The starting design is a helical minibinder of 63 residues, set against a DUF3303 domain-containing protein from a Thermoplasmata archaeon.

Target sequence: MSTMRVVIILFRLPKGSSNAEHQEFRRKFYGRDTSTWGGKYRYRLHGLLDEIPHMRFLSGAIMVKKEHLQMVEDLLQRFSAEYIWREVKPWDEDLQALSVSPE

Starting binder sequence: MSEKLREAVERVRSEVRKRGEESGDTEEYRFQLRILEAVLANADLDEEQSLKFLSFFKRVFLD

The binder lays its second and third helices across the target's strands. From helix 3, Phe53 and Phe56 cover a largely hydrophobic surface around target Leu10 and Ile84, while Phe61 meets target Leu10 and Leu58. From helix 2, Phe31 and Ile35 rest on target Phe57, and Arg34 pairs with target Glu93 and Asp94. All structures and outcomes here are computed rather than measured, so real binding may differ.

The first variant, A43W with F56K, is predicted to be very unfavorable for binding. Binder Ala43 sits in a loop with no steady target contact, whereas Phe56 lies against target Leu10, Phe11, Glu82, Tyr83 and Ile84. The variant has no reliable docked arrangement. Putting a charge on that surface is a plausible cause, though the two changes cannot be separated.

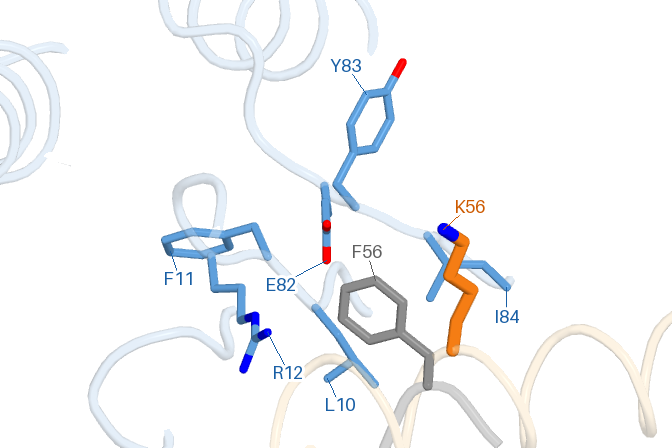
F56K beside target Leu10, Phe11, Tyr83 and Ile84, with the old side chain in gray, the new one in orange and target residues in blue. The close-ups each come from a single predicted structure, whose polar contacts are dashed; the discussion ignores those that don't recur across predictions.

With A38R, predicted affinity increases over the starting design. Binder Ala38, on helix 2, touches only target Val88. Arginine reaches Ile8, Phe57 and Trp91 and forms salt bridges with Glu93 and Asp94, while binder Arg34 gives up Trp91 and Asp94. A long side chain with a polar tip seems to suit this site, where hydrophobic residues border acidic ones. A38R is carried forward.

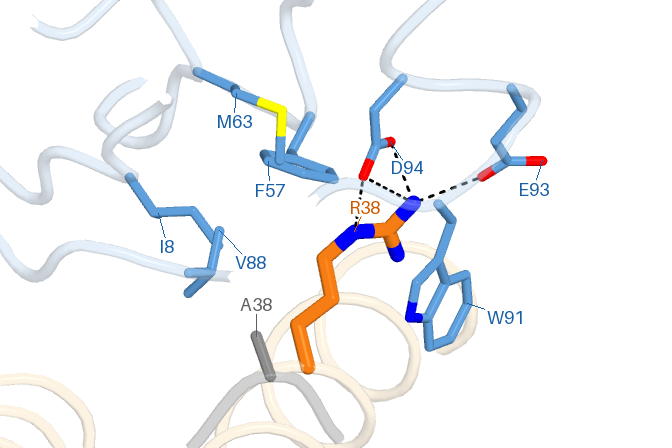
A38R among target Ile8, Phe57, Trp91, Glu93 and Asp94.

In this binder, F61Q is expected to reduce binding. The ring of Phe61 now rests on target Leu10, Leu58 and Gly60, but glutamine only grazes Leu58, Ser59 and Gly60. A flexible amide is probably a poor cover for the two leucines, and Phe61 stays.

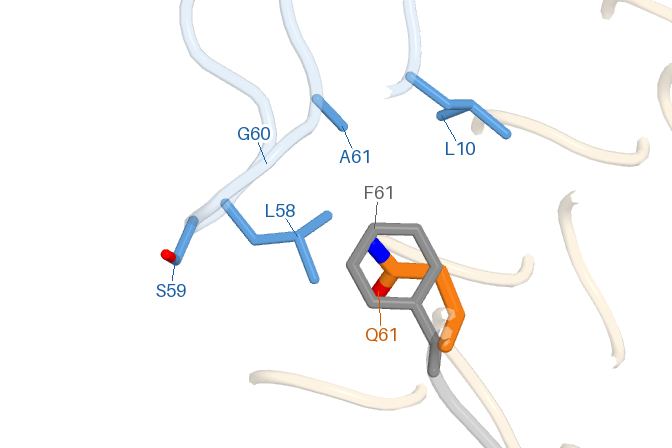
F61Q near target Leu10, Leu58, Ser59 and Gly60.

Next to the best design so far, the variant with F31H and F61V is predicted to bind worse. His31 only brushes target Phe57 and Leu58, where Phe31 sat against Phe57, and Val61 hardly reaches Leu10 and Leu58. Hydrogen bonds from binder Asn42 and Gln49 to the target backbone also disappear. Packing thins at both changed positions, so neither takes the blame alone, and both changes are dropped.

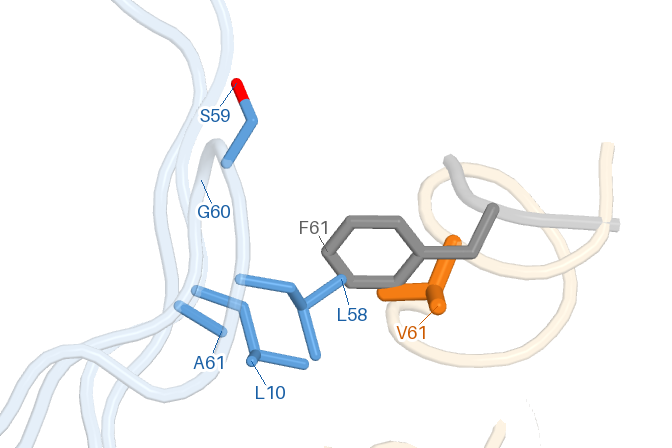
F61V near target Leu10, Leu58 and Gly60.

The pair Q32W and E37W falls far short of the best design so far in predicted binding. On helix 2, Gln32 lightly touches target Leu58 and Glu37 leans on Trp91. With both tryptophans present, no dependable placement emerges. Their bulk may be hard to accommodate, but there are no new contacts to test that idea against.

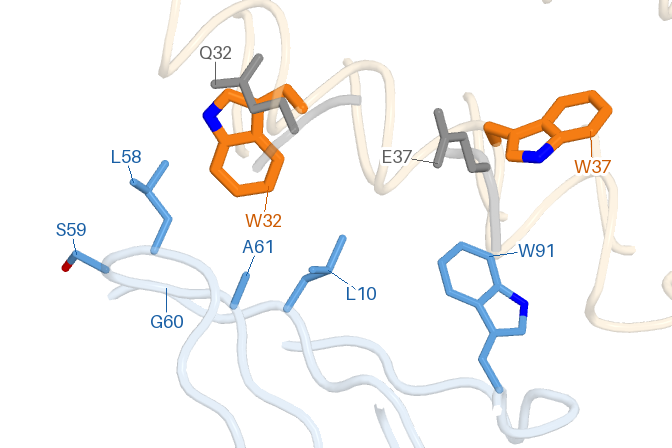
Q32W and E37W with target Leu58 and Trp91.

F56Q looks very damaging to predicted binding. The binder gives up the ring that spans target Leu10, Phe11 and Glu82 to Ile84, and its placement becomes uncertain. This change comes alone and adds no charge, which suggests that losing the large hydrophobic ring is enough to unsettle the interface.

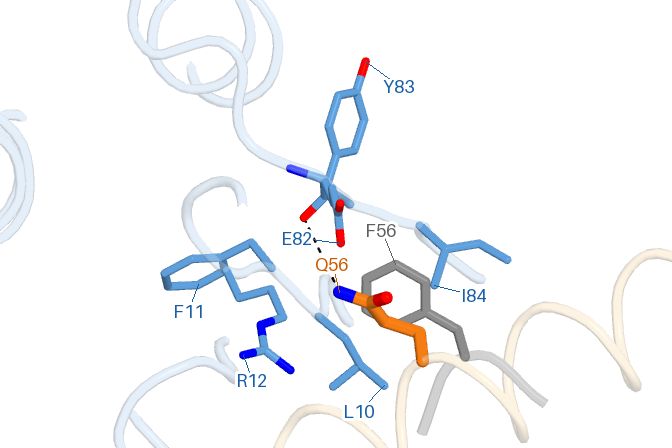
F56Q beside target Leu10, Phe11, Glu82, Tyr83 and Ile84.

Combining Q32R and F53H is strongly unfavorable for modelled binding. Binder Gln32 has only its light contact with target Leu58, while Phe53 sits centrally on Ile8, Leu10, Ile84, Trp85 and Arg86. No trustworthy complex results. The smaller, more polar histidine is the likelier cause, although Arg32 may contribute.

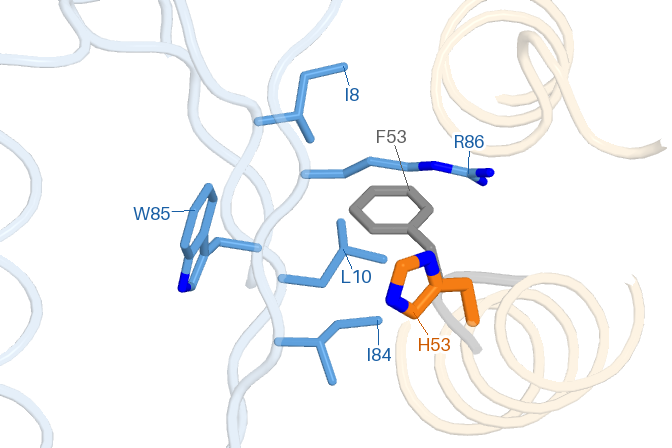
F53H facing target Ile8, Leu10, Ile84, Trp85 and Arg86.

Predicted affinity decreases after A41W and F53W, relative to the best design so far. Binder Ala41 skims target Trp91, and Trp41 finds no lasting contact. Trp53 keeps target Leu10, Ile84 and Arg86 but loses Ile8 and Trp85, and binder Asn42 lets go of Val88 and Lys89. Either change could be responsible, and neither larger ring gains new partners.

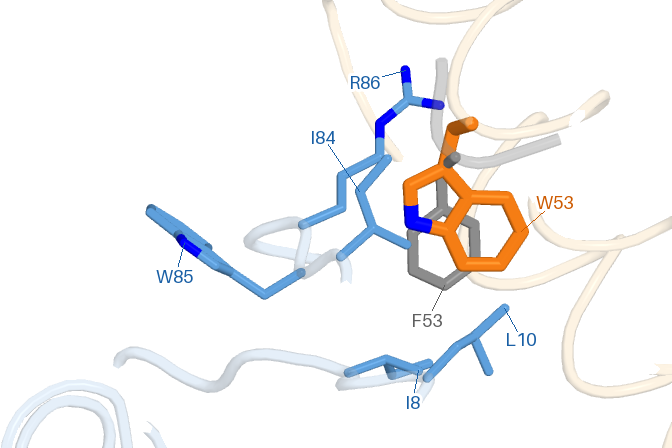
F53W facing target Ile8, Leu10, Ile84, Trp85 and Arg86.

On its own, F53L sharply reduces predicted binding. With leucine replacing the ring over target Ile8, Leu10 and Ile84 to Arg86, the binder has no reliable position on the target. Leucine is still hydrophobic, so the site appears to need the size and flat shape of phenylalanine as well.

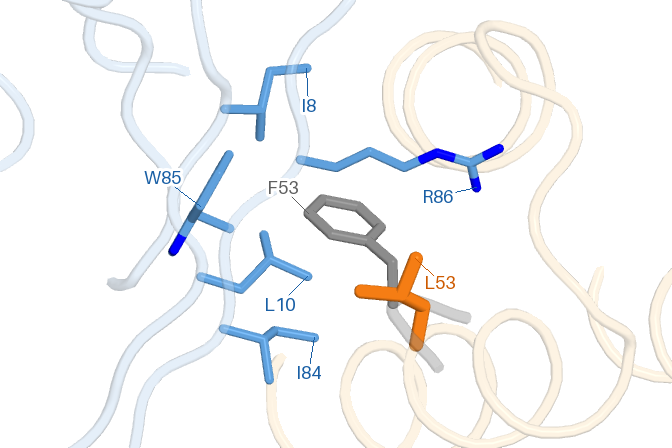
F53L facing target Ile8, Leu10, Ile84, Trp85 and Arg86.

The F61H variant is expected to bind worse than the best design so far. Histidine holds on to target Leu58 but loses Leu10 and Gly60. Taken with glutamine and valine, this suggests that position 61 needs both reach and a nonpolar surface to bridge the leucines.

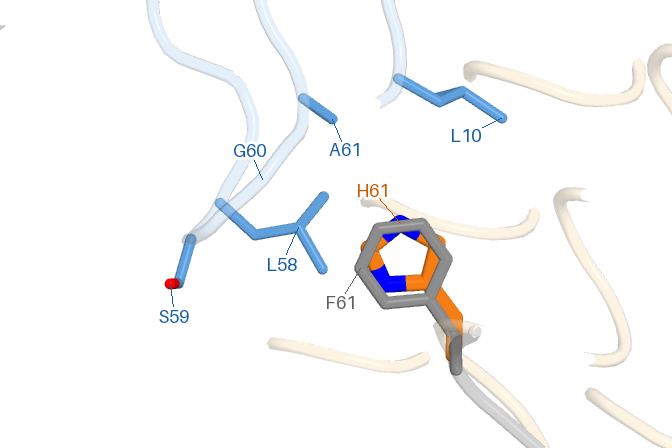
F61H near target Leu10, Leu58 and Gly60.

I35F underperforms the best design so far in the prediction. Binder Ile35 contacts target Phe57, and phenylalanine adds Ile8 and Leu10. The contacts do not explain the decline, a useful reminder that touching more residues need not mean fitting better. Ile35 stays.

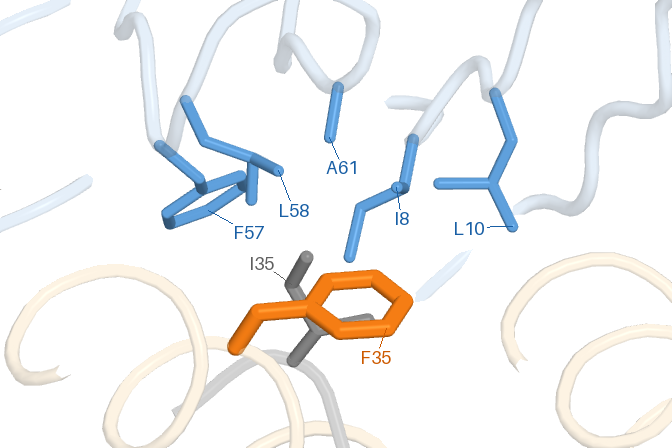
I35F near target Ile8, Leu10 and Phe57.

F31G seems to help modelled binding. Binder Phe31 lies on target Phe57, whereas glycine scarcely touches Phe57 and Leu58. Binder Arg34 now settles against target Phe57, and Asn42 loses its packing on Lys89. Removing the ring may make room for Arg34, though that is only an inference, and glycine usually destabilizes a helix. F31G joins A38R in the best design so far.

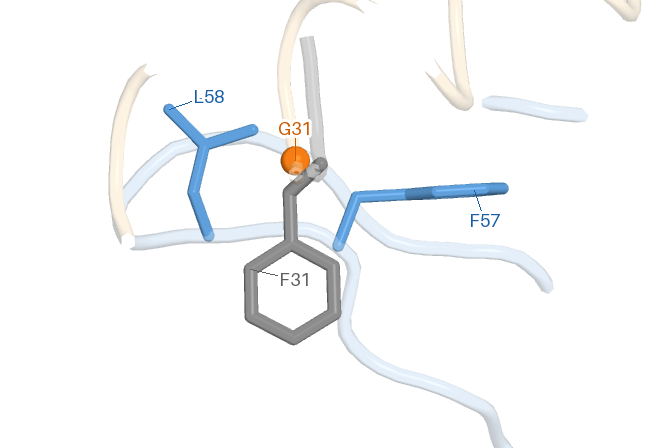
F31G beside target Phe57 and Leu58.

Together, R34L and F53L are predicted to be highly unfavorable for binding. Leu34 keeps the contact with target Phe57 but cannot make arginine's salt bridge to Glu93. Leu53 reaches Leu10, Ile84 and Arg86 while missing Ile8 and Trp85, and binder Ile35 picks up Ala61. Since F53L already does badly alone, the cost of losing Arg34 remains unknown.

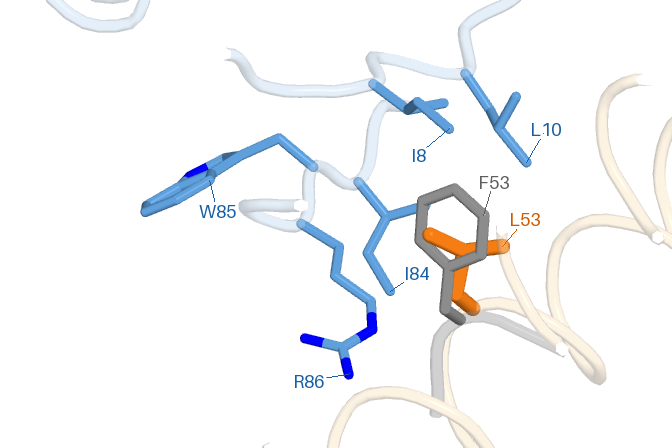
F53L with target Ile8, Leu10, Ile84, Trp85 and Arg86.

Following I35R, expected affinity drops steeply from the best design so far. Isoleucine's contact with target Phe57 gives way to a complex that cannot be placed with confidence. A long, charged side chain probably suits this hydrophobic spot poorly. With the phenylalanine result, this points to a compact nonpolar residue.

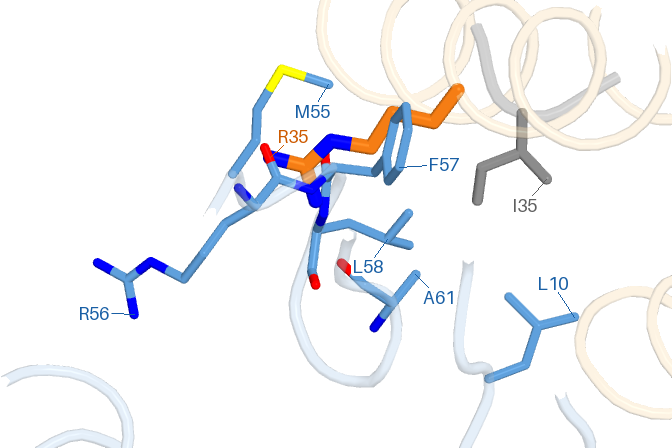
I35R, laid onto the earlier design's pose, near target Leu10, Met55, Phe57 and Leu58.

In this binder, F56D with R59G greatly weakens predicted binding. Asp56 retains only target Ile84 from the broad footprint of Phe56, and brings a negative charge to the area around Glu82. Binder Arg59 had a salt bridge with Glu82 but lay near the like-charged Arg12; Gly59 instead hydrogen bonds to Arg12 through its backbone. Binder Asn42 loses its hold on target Arg86, Val88 and Lys89, while Ile35 gains Ala61 and Val60 gains Leu10. The result fits the other replacements of Phe56, but the share due to R59G is unclear.

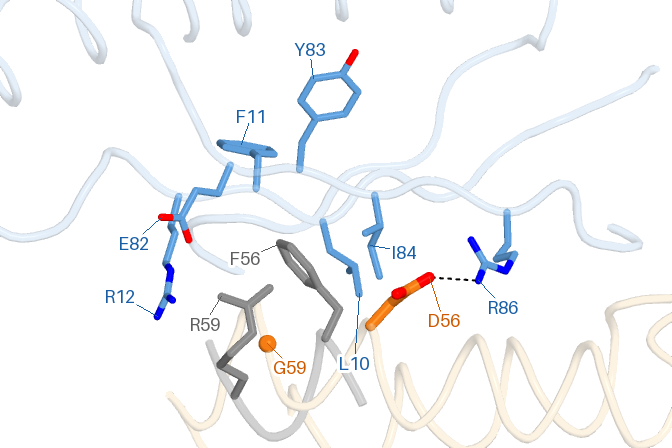
F56D and R59G near target Leu10, Arg12, Glu82 and Ile84.

Compared with the best design so far, the variant with R38Y and N42Q is modelled to bind better. Tyr38 gives up arginine's salt bridges but keeps target Ile8, Phe57 and Trp91, adds packing on Met63, Val88, Pro90 and Asp94, and hydrogen bonds to Asp94 and the Trp91 backbone. In the binder's loop, Gln42 keeps Val88 and the bond to the Lys89 backbone but loses asparagine's backbone bond to Arg86.

Elsewhere, binder Arg34 regains target Trp91 and Asp94, Asp44 forms a salt bridge with Arg86, and Gln49 loses its bond to the Trp85 backbone. A ring tipped with a hydroxyl looks well matched to this partly hydrophobic, partly polar site, though the gain belongs to the pair. Both changes are carried forward.

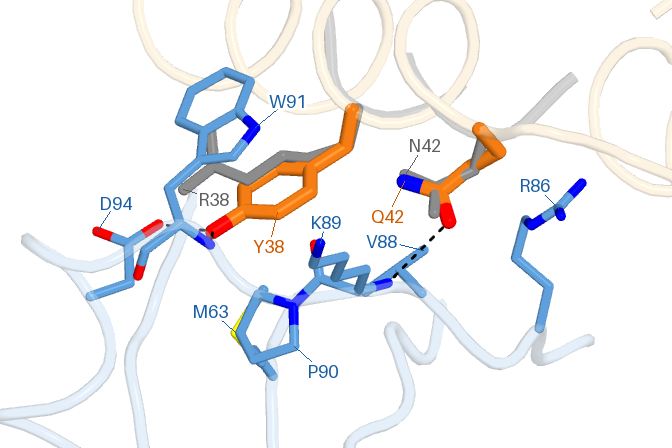
R38Y and N42Q with target Met63, Val88, Lys89, Pro90, Trp91 and Asp94.

Y38H with F53L trails the best design so far by a wide margin in predicted binding. His38 still hydrogen bonds to target Asp94 but loses Met63, Pro90 and the bond to the Trp91 backbone. Leu53 again misses Ile8 and Trp85. Neighboring contacts shift too, and binder Asp44 loses its salt bridge to Arg86. F53L could account for the decline by itself, so histidine cannot be judged separately.

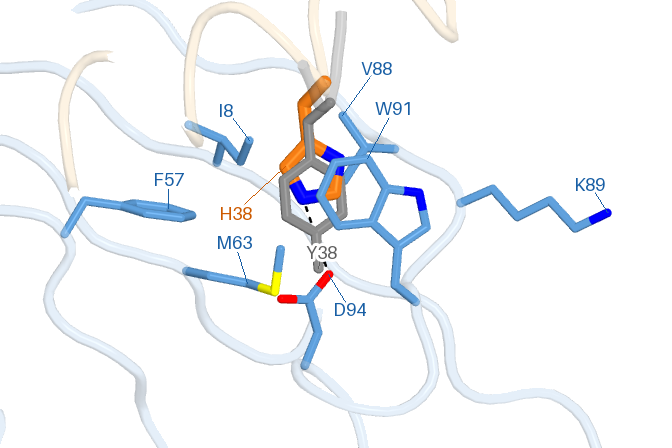
Y38H among target Ile8, Phe57, Val88, Trp91 and Asp94.

Y38W appears to hurt predicted binding severely. Tryptophan keeps most of tyrosine's packing but loses target Pro90 and the hydrogen bonds to Asp94 and the Trp91 backbone. Binder Gln42 and Gln49 gain hydrogen bonds to target Arg86 and Trp85, while the Asp44 salt bridge disappears. As a lone change, it suggests that tyrosine's shape and hydroxyl matter more than aromatic bulk.

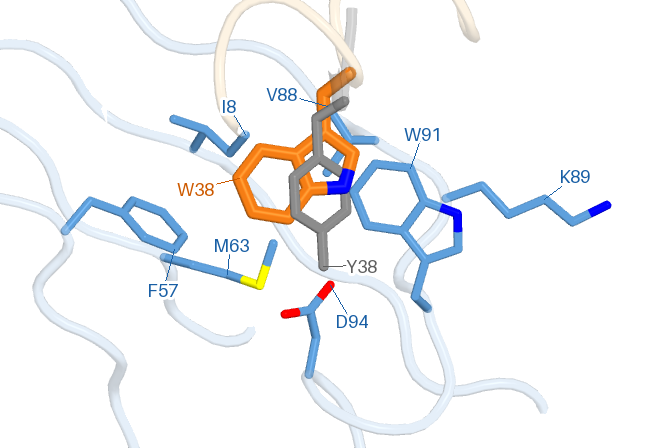
Y38W among target Ile8, Phe57, Met63, Val88, Trp91 and Asp94.

The best design overall carries F31G, A38Y and N42Q. It is predicted to bind far better than the starting design, and its interface is modelled with confidence.

Final binder sequence: MSEKLREAVERVRSEVRKRGEESGDTEEYRGQLRILEYVLAQADLDEEQSLKFLSFFKRVFLD

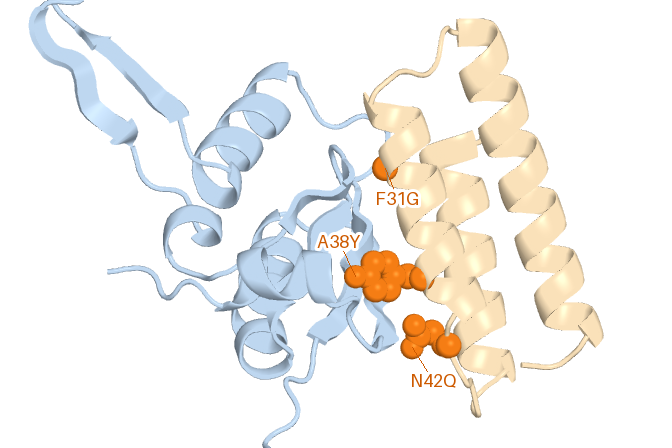
The final complex, with the target in pale blue, the binder in pale orange and the side chains that differ from the start as orange spheres.

Against this target, the predictions favor phenylalanine at binder positions 53, 56 and 61, covering the hydrophobic surface around target Ile8, Leu10, Leu58 and Ile84. On helix 2, they favor compact isoleucine at 35, glycine over phenylalanine at 31, and tyrosine at 38, where it can pack and also hydrogen bond to target Asp94 and the Trp91 backbone. Gln42 and the salt bridges from binder Arg34, Asp44 and Arg59 border this core, though their individual worth is untested. The predictions argue against polar or smaller replacements for the phenylalanines at 53, 56 and 61, against charge or extra bulk at 35, and against tryptophan at 38.